A binder for the DUF4327 domain-containing protein from Cyanophyceae faced a surface of mixed chemistry. Aliphatic and aromatic side chains lay among lysines and polar amides, spread over helices and loops, and any partner had to pay for displacing water from whatever it covered. Mutants of a 92-residue helical minibinder were compared one at a time with the incumbent, the best design up to that point. All structures and binding effects described here were predicted by a model, and none should be taken as an experimental result.

Target sequence: MSQQVIHPMVKLQHHVRSLVESNILKPSDSIWKIALLYGNEWHYWKQELLEFGFTMQDPVSELLAVEAWDEE

Starting binder sequence: SSFHEKAVERLLEFVETASNRRLEKLREAAKAALAGDLKRARRVAEEVKKDEDVFIVVMGLIDIRQKLSKKEAKRLLSIILKRIEAQLAANN

The two are predicted to dock like this:
């Protein structure tokens, strides 16, 4: 009953936040650095980010600031 | 750094599955970065910018050279270059 559908991008966001908290990434790093860390999974995350309006040059802090990934 | 260690792991995984065309570009970029010739490495990045998977890897090679000490950058880039050359040989 407490489980609900979680938008896939929330998973990415949580992992990236963990990387920042561990000082592996900085909030000012460009999103393309996430691509280096994700390897084979990147093509999926890249498509979602582009559809939401991100570019590879946007800072990680902008990704972490998203509060809602869809209107539903 | 922890970022660069993880990045090298991903770069090596990419090399294992990359086509020879991609590997030739990576070899050129890795050689340039190893030599400290970042103008040449960035030129490779421009040549491959439409192949985003390759572009990201080339930018990773440049970042290794820029952000780590010369000694560490040369160590990691040498490992990557040797793996690229081994993969090219294996593909033939």
């Amino acid at each position: 009953m407490s489980q609900q559908v979680i938008h896939p991008m929330v998973k990415l966001q949580h992992h990236v936040r963990s990387l920042v908290e561990s000082n592996i990434l900085k909030p000012s790093d460009s999103i393309w650095k996430i691509a280096l860390l994700y390897g084979n999974e990147w093509h999926y995350w890249k498509q979602e980010l582009l559809e939401f309006g991100f570019t590879m040059q946007d800072p990680v802090s902008e990704l972490l600031a998203v509060e809602a990934w869809d209107e539903e | 750094s922890s970022f660069h260690e993880k990045a090298v792991e991903r770069l090596l995984e990419f090399v294992e599955t990359a086509s020879n065309r991609r590997l030739e570009k990576l070899r050129e970029a890795a050689k340039a970065a190893l030599a400290g010739d970042l103008k040449r490495a960035r030129r490779v990045a421009e040549e491959v910018k439409k192949d985003e998977d390759v572009f990201i890897v080339v930018m990773g090679l440049i970042d290794i050279r820029q952000k780590l000490s010369k000694k560490e950058a040369k160590r990691l880039l040498s490992i990557i270059l040797k793996r690229i050359e081994a993969q090219l040989a294996a593909n033939n």

The first mutant carried Phe3Ile in binder helix 1. The starting design could not be placed reliably on the target, so Phe3 had no assignable partners. Predicted affinity decreased. The mutant had no dependable binding mode either, leaving no contacts to explain the loss, and the starting design remained the incumbent.

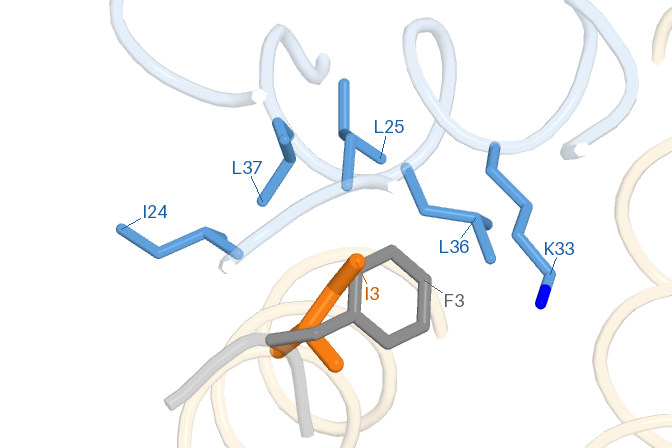
Binder mutation Phe3Ile, with the old side chain in gray, the new one in orange, and target Ile24, Leu25, Lys33, Leu36 and Leu37 in blue. Throughout, dashed lines are the polar contacts of just the one model drawn; the discussion ignores those that don't recur across predictions.

Lys6Leu replaced a charged residue of helix 1, again one whose contacts could not be defined. This mutation was predicted to boost binding greatly, and the mutant became the incumbent. The complex now had a well-defined arrangement, with Leu6 resting against target Ile24 and Leu37. Leucine probably let the helix cover these hydrophobic residues without the cost of burying a charge.

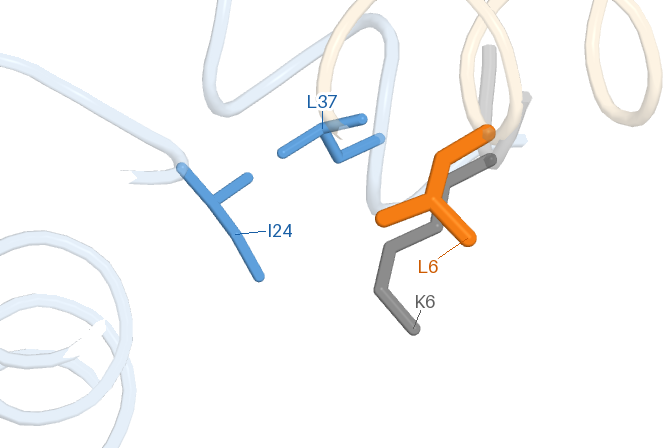
Binder mutation Lys6Leu beside target Ile24 and Leu37.

Farther along helix 1, Thr17Ile altered a residue that made no persistent contact with the target. Predicted affinity was essentially unchanged, and threonine stayed. Isoleucine found no partner either, so its extra hydrophobic surface presumably had nothing on the target to cover.

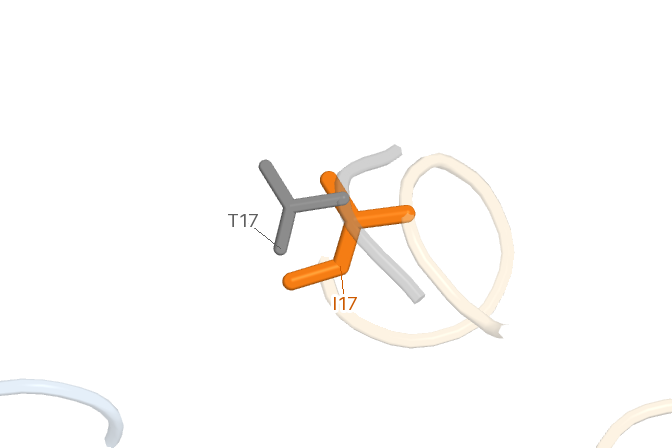
Binder mutation Thr17Ile, with no target residue near enough to draw.

Phe3Tyr/Arg10Trp/Ile56Phe/Asp63Gln changed helices 1 and 4 together. In the incumbent, Phe3 lay against target Ile24, Leu25, Lys33 and Leu37, and Arg10 against target Leu36 and Leu37. On helix 4, Ile56 met target Ala35 and Leu36, while Asp63 touched target Trp32 and formed a salt bridge with target Lys33. Predicted affinity decreased sharply, and the set was dropped. The mutant no longer settled into a reliable position. Larger aromatics may have crowded the interface, and glutamine could not supply the charge for the salt bridge, but this comparison could not apportion the blame.

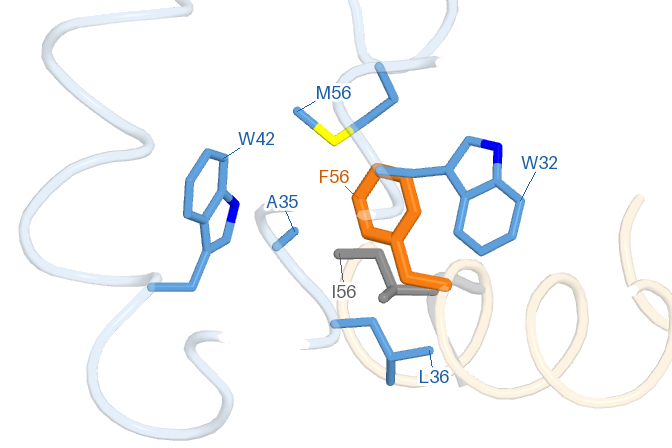
Binder mutation Ile56Phe, with the mutant laid onto the earlier design's pose, near target Trp32, Ala35, Leu36, Trp42 and Met56.

In helix 4, Lys67Asn removed a positive charge that sat close to another, on target Lys33. Predicted binding held steady, so the incumbent stood. Asn67 made no lasting target contact. Any repulsion between the lysines was probably mild, perhaps because flexible, solvated side chains can move apart.

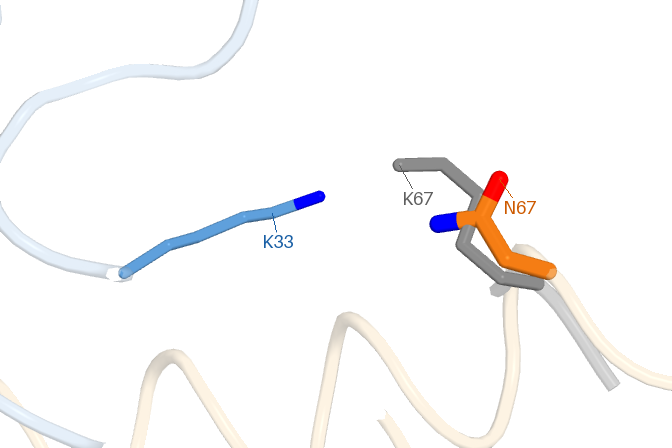
Binder mutation Lys67Asn near target Lys33.

Phe3Leu exchanged the ring that contacted target Ile24, Leu25, Lys33 and Leu37 for a smaller, branched side chain. It was predicted to diminish binding severely and was not kept. No trustworthy placement emerged for the mutant. Together with the earlier isoleucine result, this suggested that hydrophobicity alone was insufficient here, and that the reach or flat face of phenylalanine mattered.

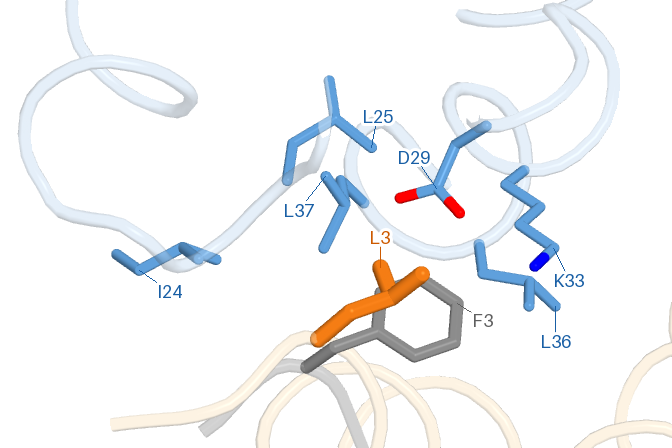
Binder mutation Phe3Leu among target Ile24, Leu25, Asp29, Lys33, Leu36 and Leu37.

Ile56Trp put an indole on helix 4 where isoleucine had rested on target Ala35 and Leu36. A large decrease in predicted affinity followed, and isoleucine was retained. The binding mode again became uncertain. The space against the target helix was likely too tight for a large ring, a reading consistent with the combined mutant that contained Ile56Phe.

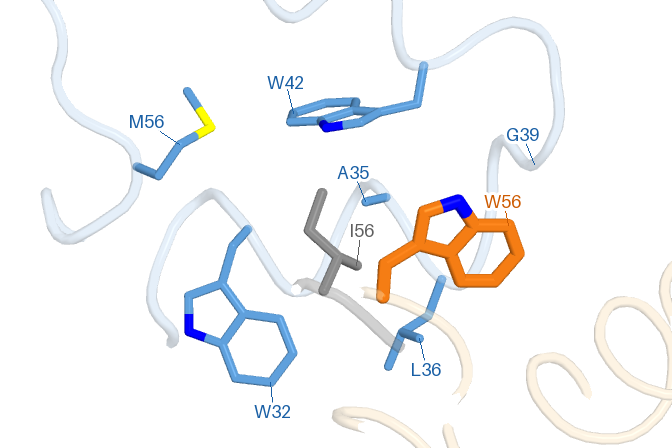
Binder mutation Ile56Trp with target Trp32, Ala35, Leu36, Gly39, Trp42 and Met56.

One position earlier, Phe55Trp enlarged a ring that only grazed target Gln57. Predicted affinity increased greatly, and Trp55 joined Leu6 in a new incumbent. The indole packed against target Trp32, Met56 and Gln57. It apparently spanned a gap that phenylalanine had left open, reaching aromatic and sulfur-containing side chains that suit a broad, polarizable ring. Tryptophan thus had opposite predicted effects at adjacent positions, plausibly because only one had room to fill.

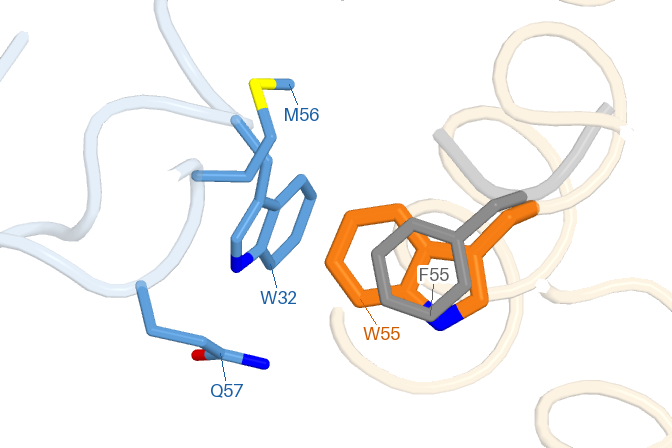
Binder mutation Phe55Trp beside target Trp32, Met56 and Gln57.

Asp63Gln, now on its own, neutralized the helix 4 residue that leaned on target Trp32 and paired with target Lys33. The mutation was predicted to diminish binding markedly, and aspartate stayed. Gln63 merely brushed those residues, and binder Lys67 was no longer close to target Lys33. Losing the salt bridge probably outweighed any relief from separating the lysines.

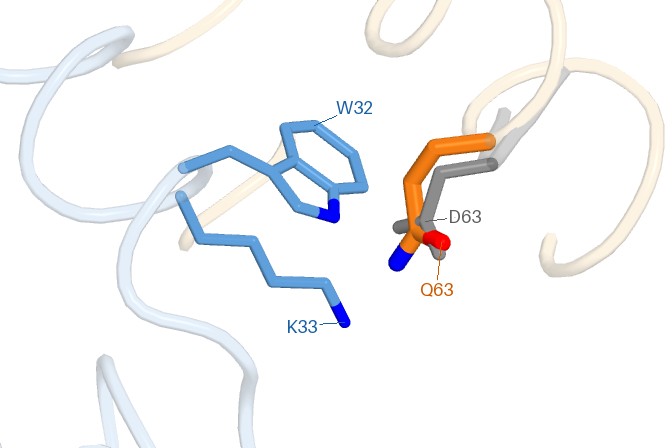
Binder mutation Asp63Gln next to target Trp32 and Lys33.

Asp63Ala cut the same side chain back to a methyl group, removing the carboxylate that had engaged target Lys33 beside target Trp32. Here too predicted affinity decreased steeply, leaving the incumbent in place. Alanine kept only a glancing contact with target Trp32. Since a long polar replacement and a short nonpolar one fared alike, the missing negative charge was the likeliest common cause.

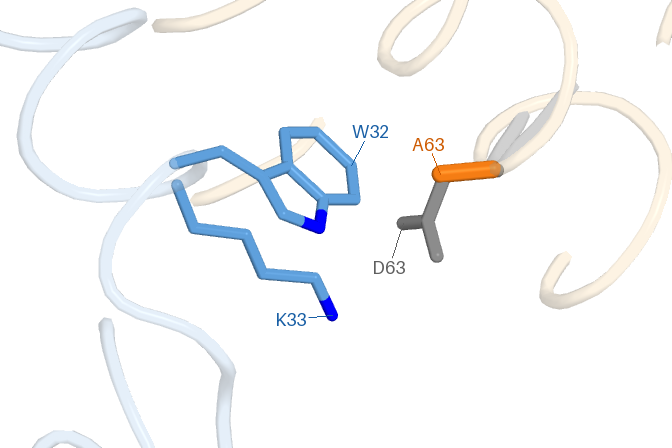
Binder mutation Asp63Ala next to target Trp32 and Lys33.

Asp53Glu lengthened an acidic residue of helix 4 that had no regular partner on the target. The change made no appreciable difference to predicted binding and was not adopted. Glu53 also lacked a stable contact, suggesting that an extra methylene brought nothing useful within reach.

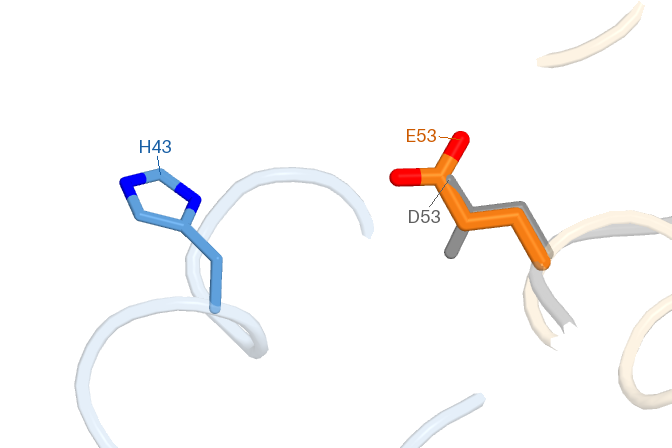
Binder mutation Asp53Glu, with target His43 drawn.

In binder helix 2, Ala35Ser added a hydroxyl to a residue lying away from the interface. Predicted affinity stayed about level, and the incumbent was unchanged. Serine did not engage the target either, which probably explained the indifference.

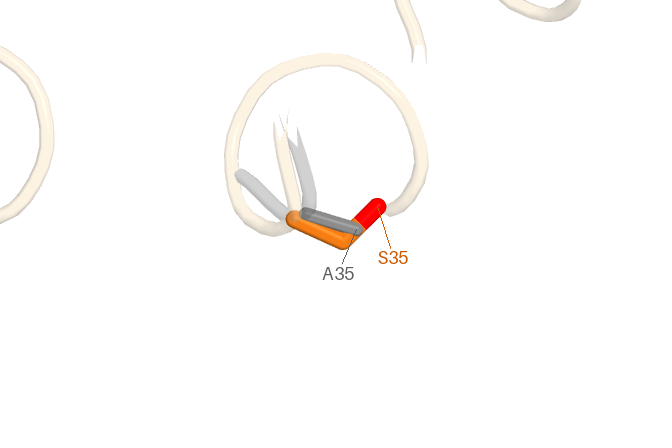
Binder mutation Ala35Ser, with no target residue within drawing range.

Ala33Gly/Ala35Ser/Val57Arg/Leu76Tyr combined two mutations in binder helix 2 with one each in helices 4 and 5. None of the original residues touched the target consistently. Predicted affinity increased, and all four mutations passed into the new incumbent. Only Arg57 reached the target, lightly contacting its Leu36, Gly39 and Asn40, while binder Arg10 lost a hydrogen bond to the backbone of target Leu37. The long arginine may have extended the edge of the interface, but it was never tested alone. Ala35Ser had been neutral by itself, and indirect effects of binder Gly33 or Tyr76 could not be excluded, so the gain belonged to the set.

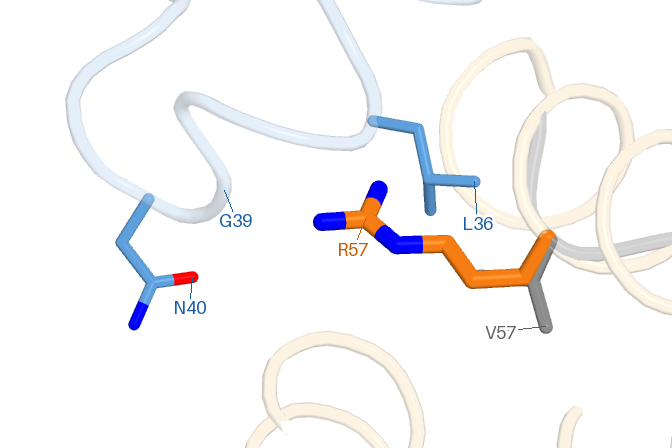
Binder mutation Val57Arg near target Leu36, Gly39 and Asn40.

Back in helix 1, Ala7Ile enlarged a side chain that sat against target Leu36. This was predicted to diminish binding substantially, so alanine remained. Ile7 still contacted target Leu36, and binder Arg10 regained its hydrogen bond to the backbone of target Leu37. The contacts therefore did not explain the loss, although a bulky, β-branched residue may have strained a close fit between helices.

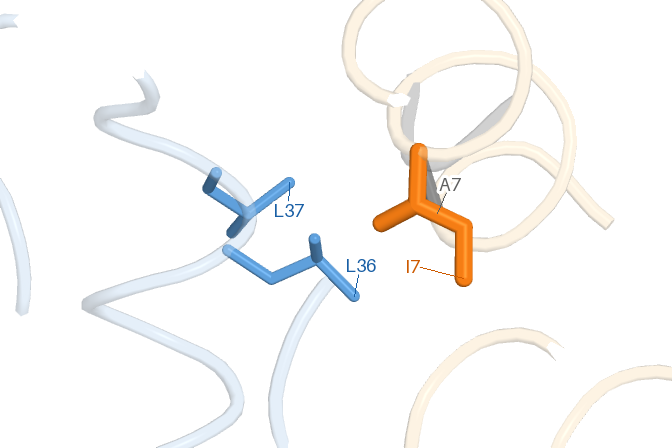
Binder mutation Ala7Ile beside target Leu36 and Leu37.

Phe3Ile then recurred, this time in an incumbent whose Phe3 clearly lay against target Ile24, Leu25, Lys33 and Leu37. The decrease in predicted affinity was large, and the mutant was set aside. Ile3 held on to target Ile24, Lys33 and Leu37 but no longer packed against target Leu25. This supported the inference that the ring spanned a patch that shorter aliphatic residues could cover only in part.

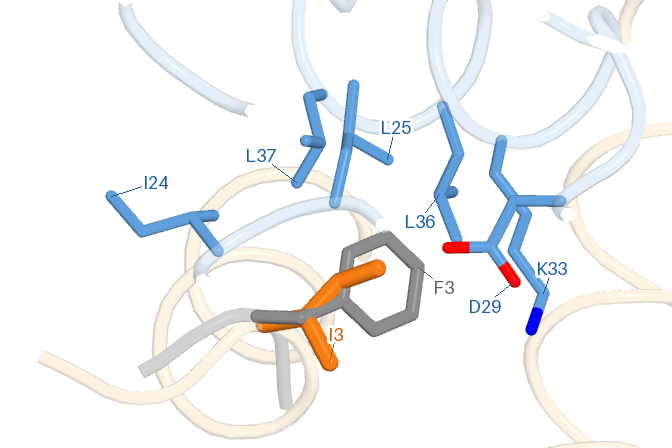
Binder mutation Phe3Ile among target Ile24, Leu25, Asp29, Lys33, Leu36 and Leu37.

Asp63Glu added a methylene to the acid that touched target Trp32 and bridged to target Lys33. Predicted binding was much the same, and the incumbent kept aspartate. Glu63 preserved the salt bridge while giving up the packing against target Trp32. Set beside the glutamine and alanine mutants, this pointed to charge as the main requirement, with some latitude in length.

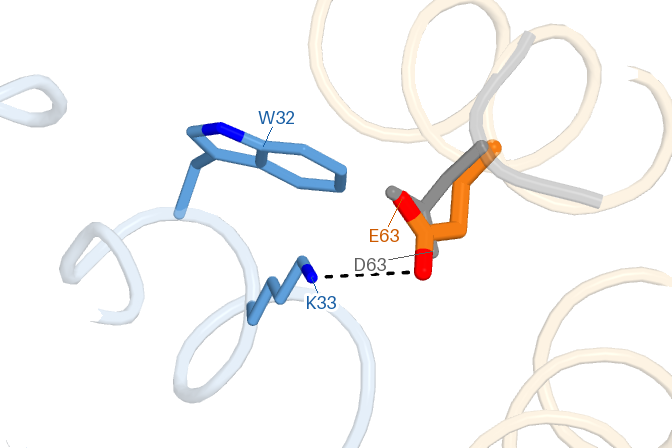
Binder mutation Asp63Glu next to target Trp32 and Lys33.

The best design overall carried Lys6Leu/Ala33Gly/Ala35Ser/Phe55Trp/Val57Arg/Leu76Tyr. Its predicted affinity was far above that of the starting design, and its interface was modelled with confidence.

Final binder sequence: SSFHELAVERLLEFVETASNRRLEKLREAAKAGLSGDLKRARRVAEEVKKDEDVWIRVMGLIDIRQKLSKKEAKRYLSIILKRIEAQLAANN

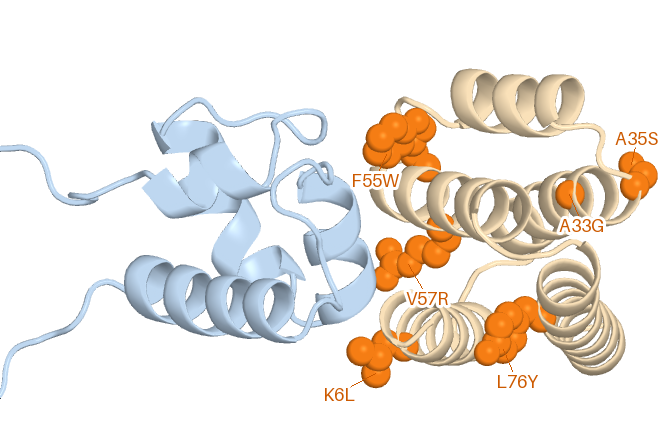
The whole final complex, with the target in pale blue, the binder in pale orange, and side chains that differ from the start as orange spheres.

The predictions favored an interface carried by binder helices 1 and 4. On helix 1, they preferred phenylalanine at position 3 across target Ile24, Leu25, Lys33 and Leu37, leucine at position 6 against target Ile24 and Leu37, and a small alanine at position 7 against target Leu36. On helix 4, they preferred tryptophan at position 55 to reach target Trp32 and Met56, isoleucine at position 56 against target Ala35, Leu36 and Met56, and either acid at position 63 to pair with target Lys33. Arginine at binder position 57 was favored only as part of a group.

Other modelled contacts were never tested individually: binder Arg10 lay on target Leu36 and Leu37, binder Met59 met target Trp32, and binder Glu52 formed a salt bridge with target Lys46 while touching target Met56. The single mutations at binder positions 17, 35, 53 and 67 offered no predicted advantage. The choices to avoid in the binder, by these predictions, were leucine or isoleucine at position 3, lysine at 6, added bulk at 7 or 56, and a neutral residue at 63.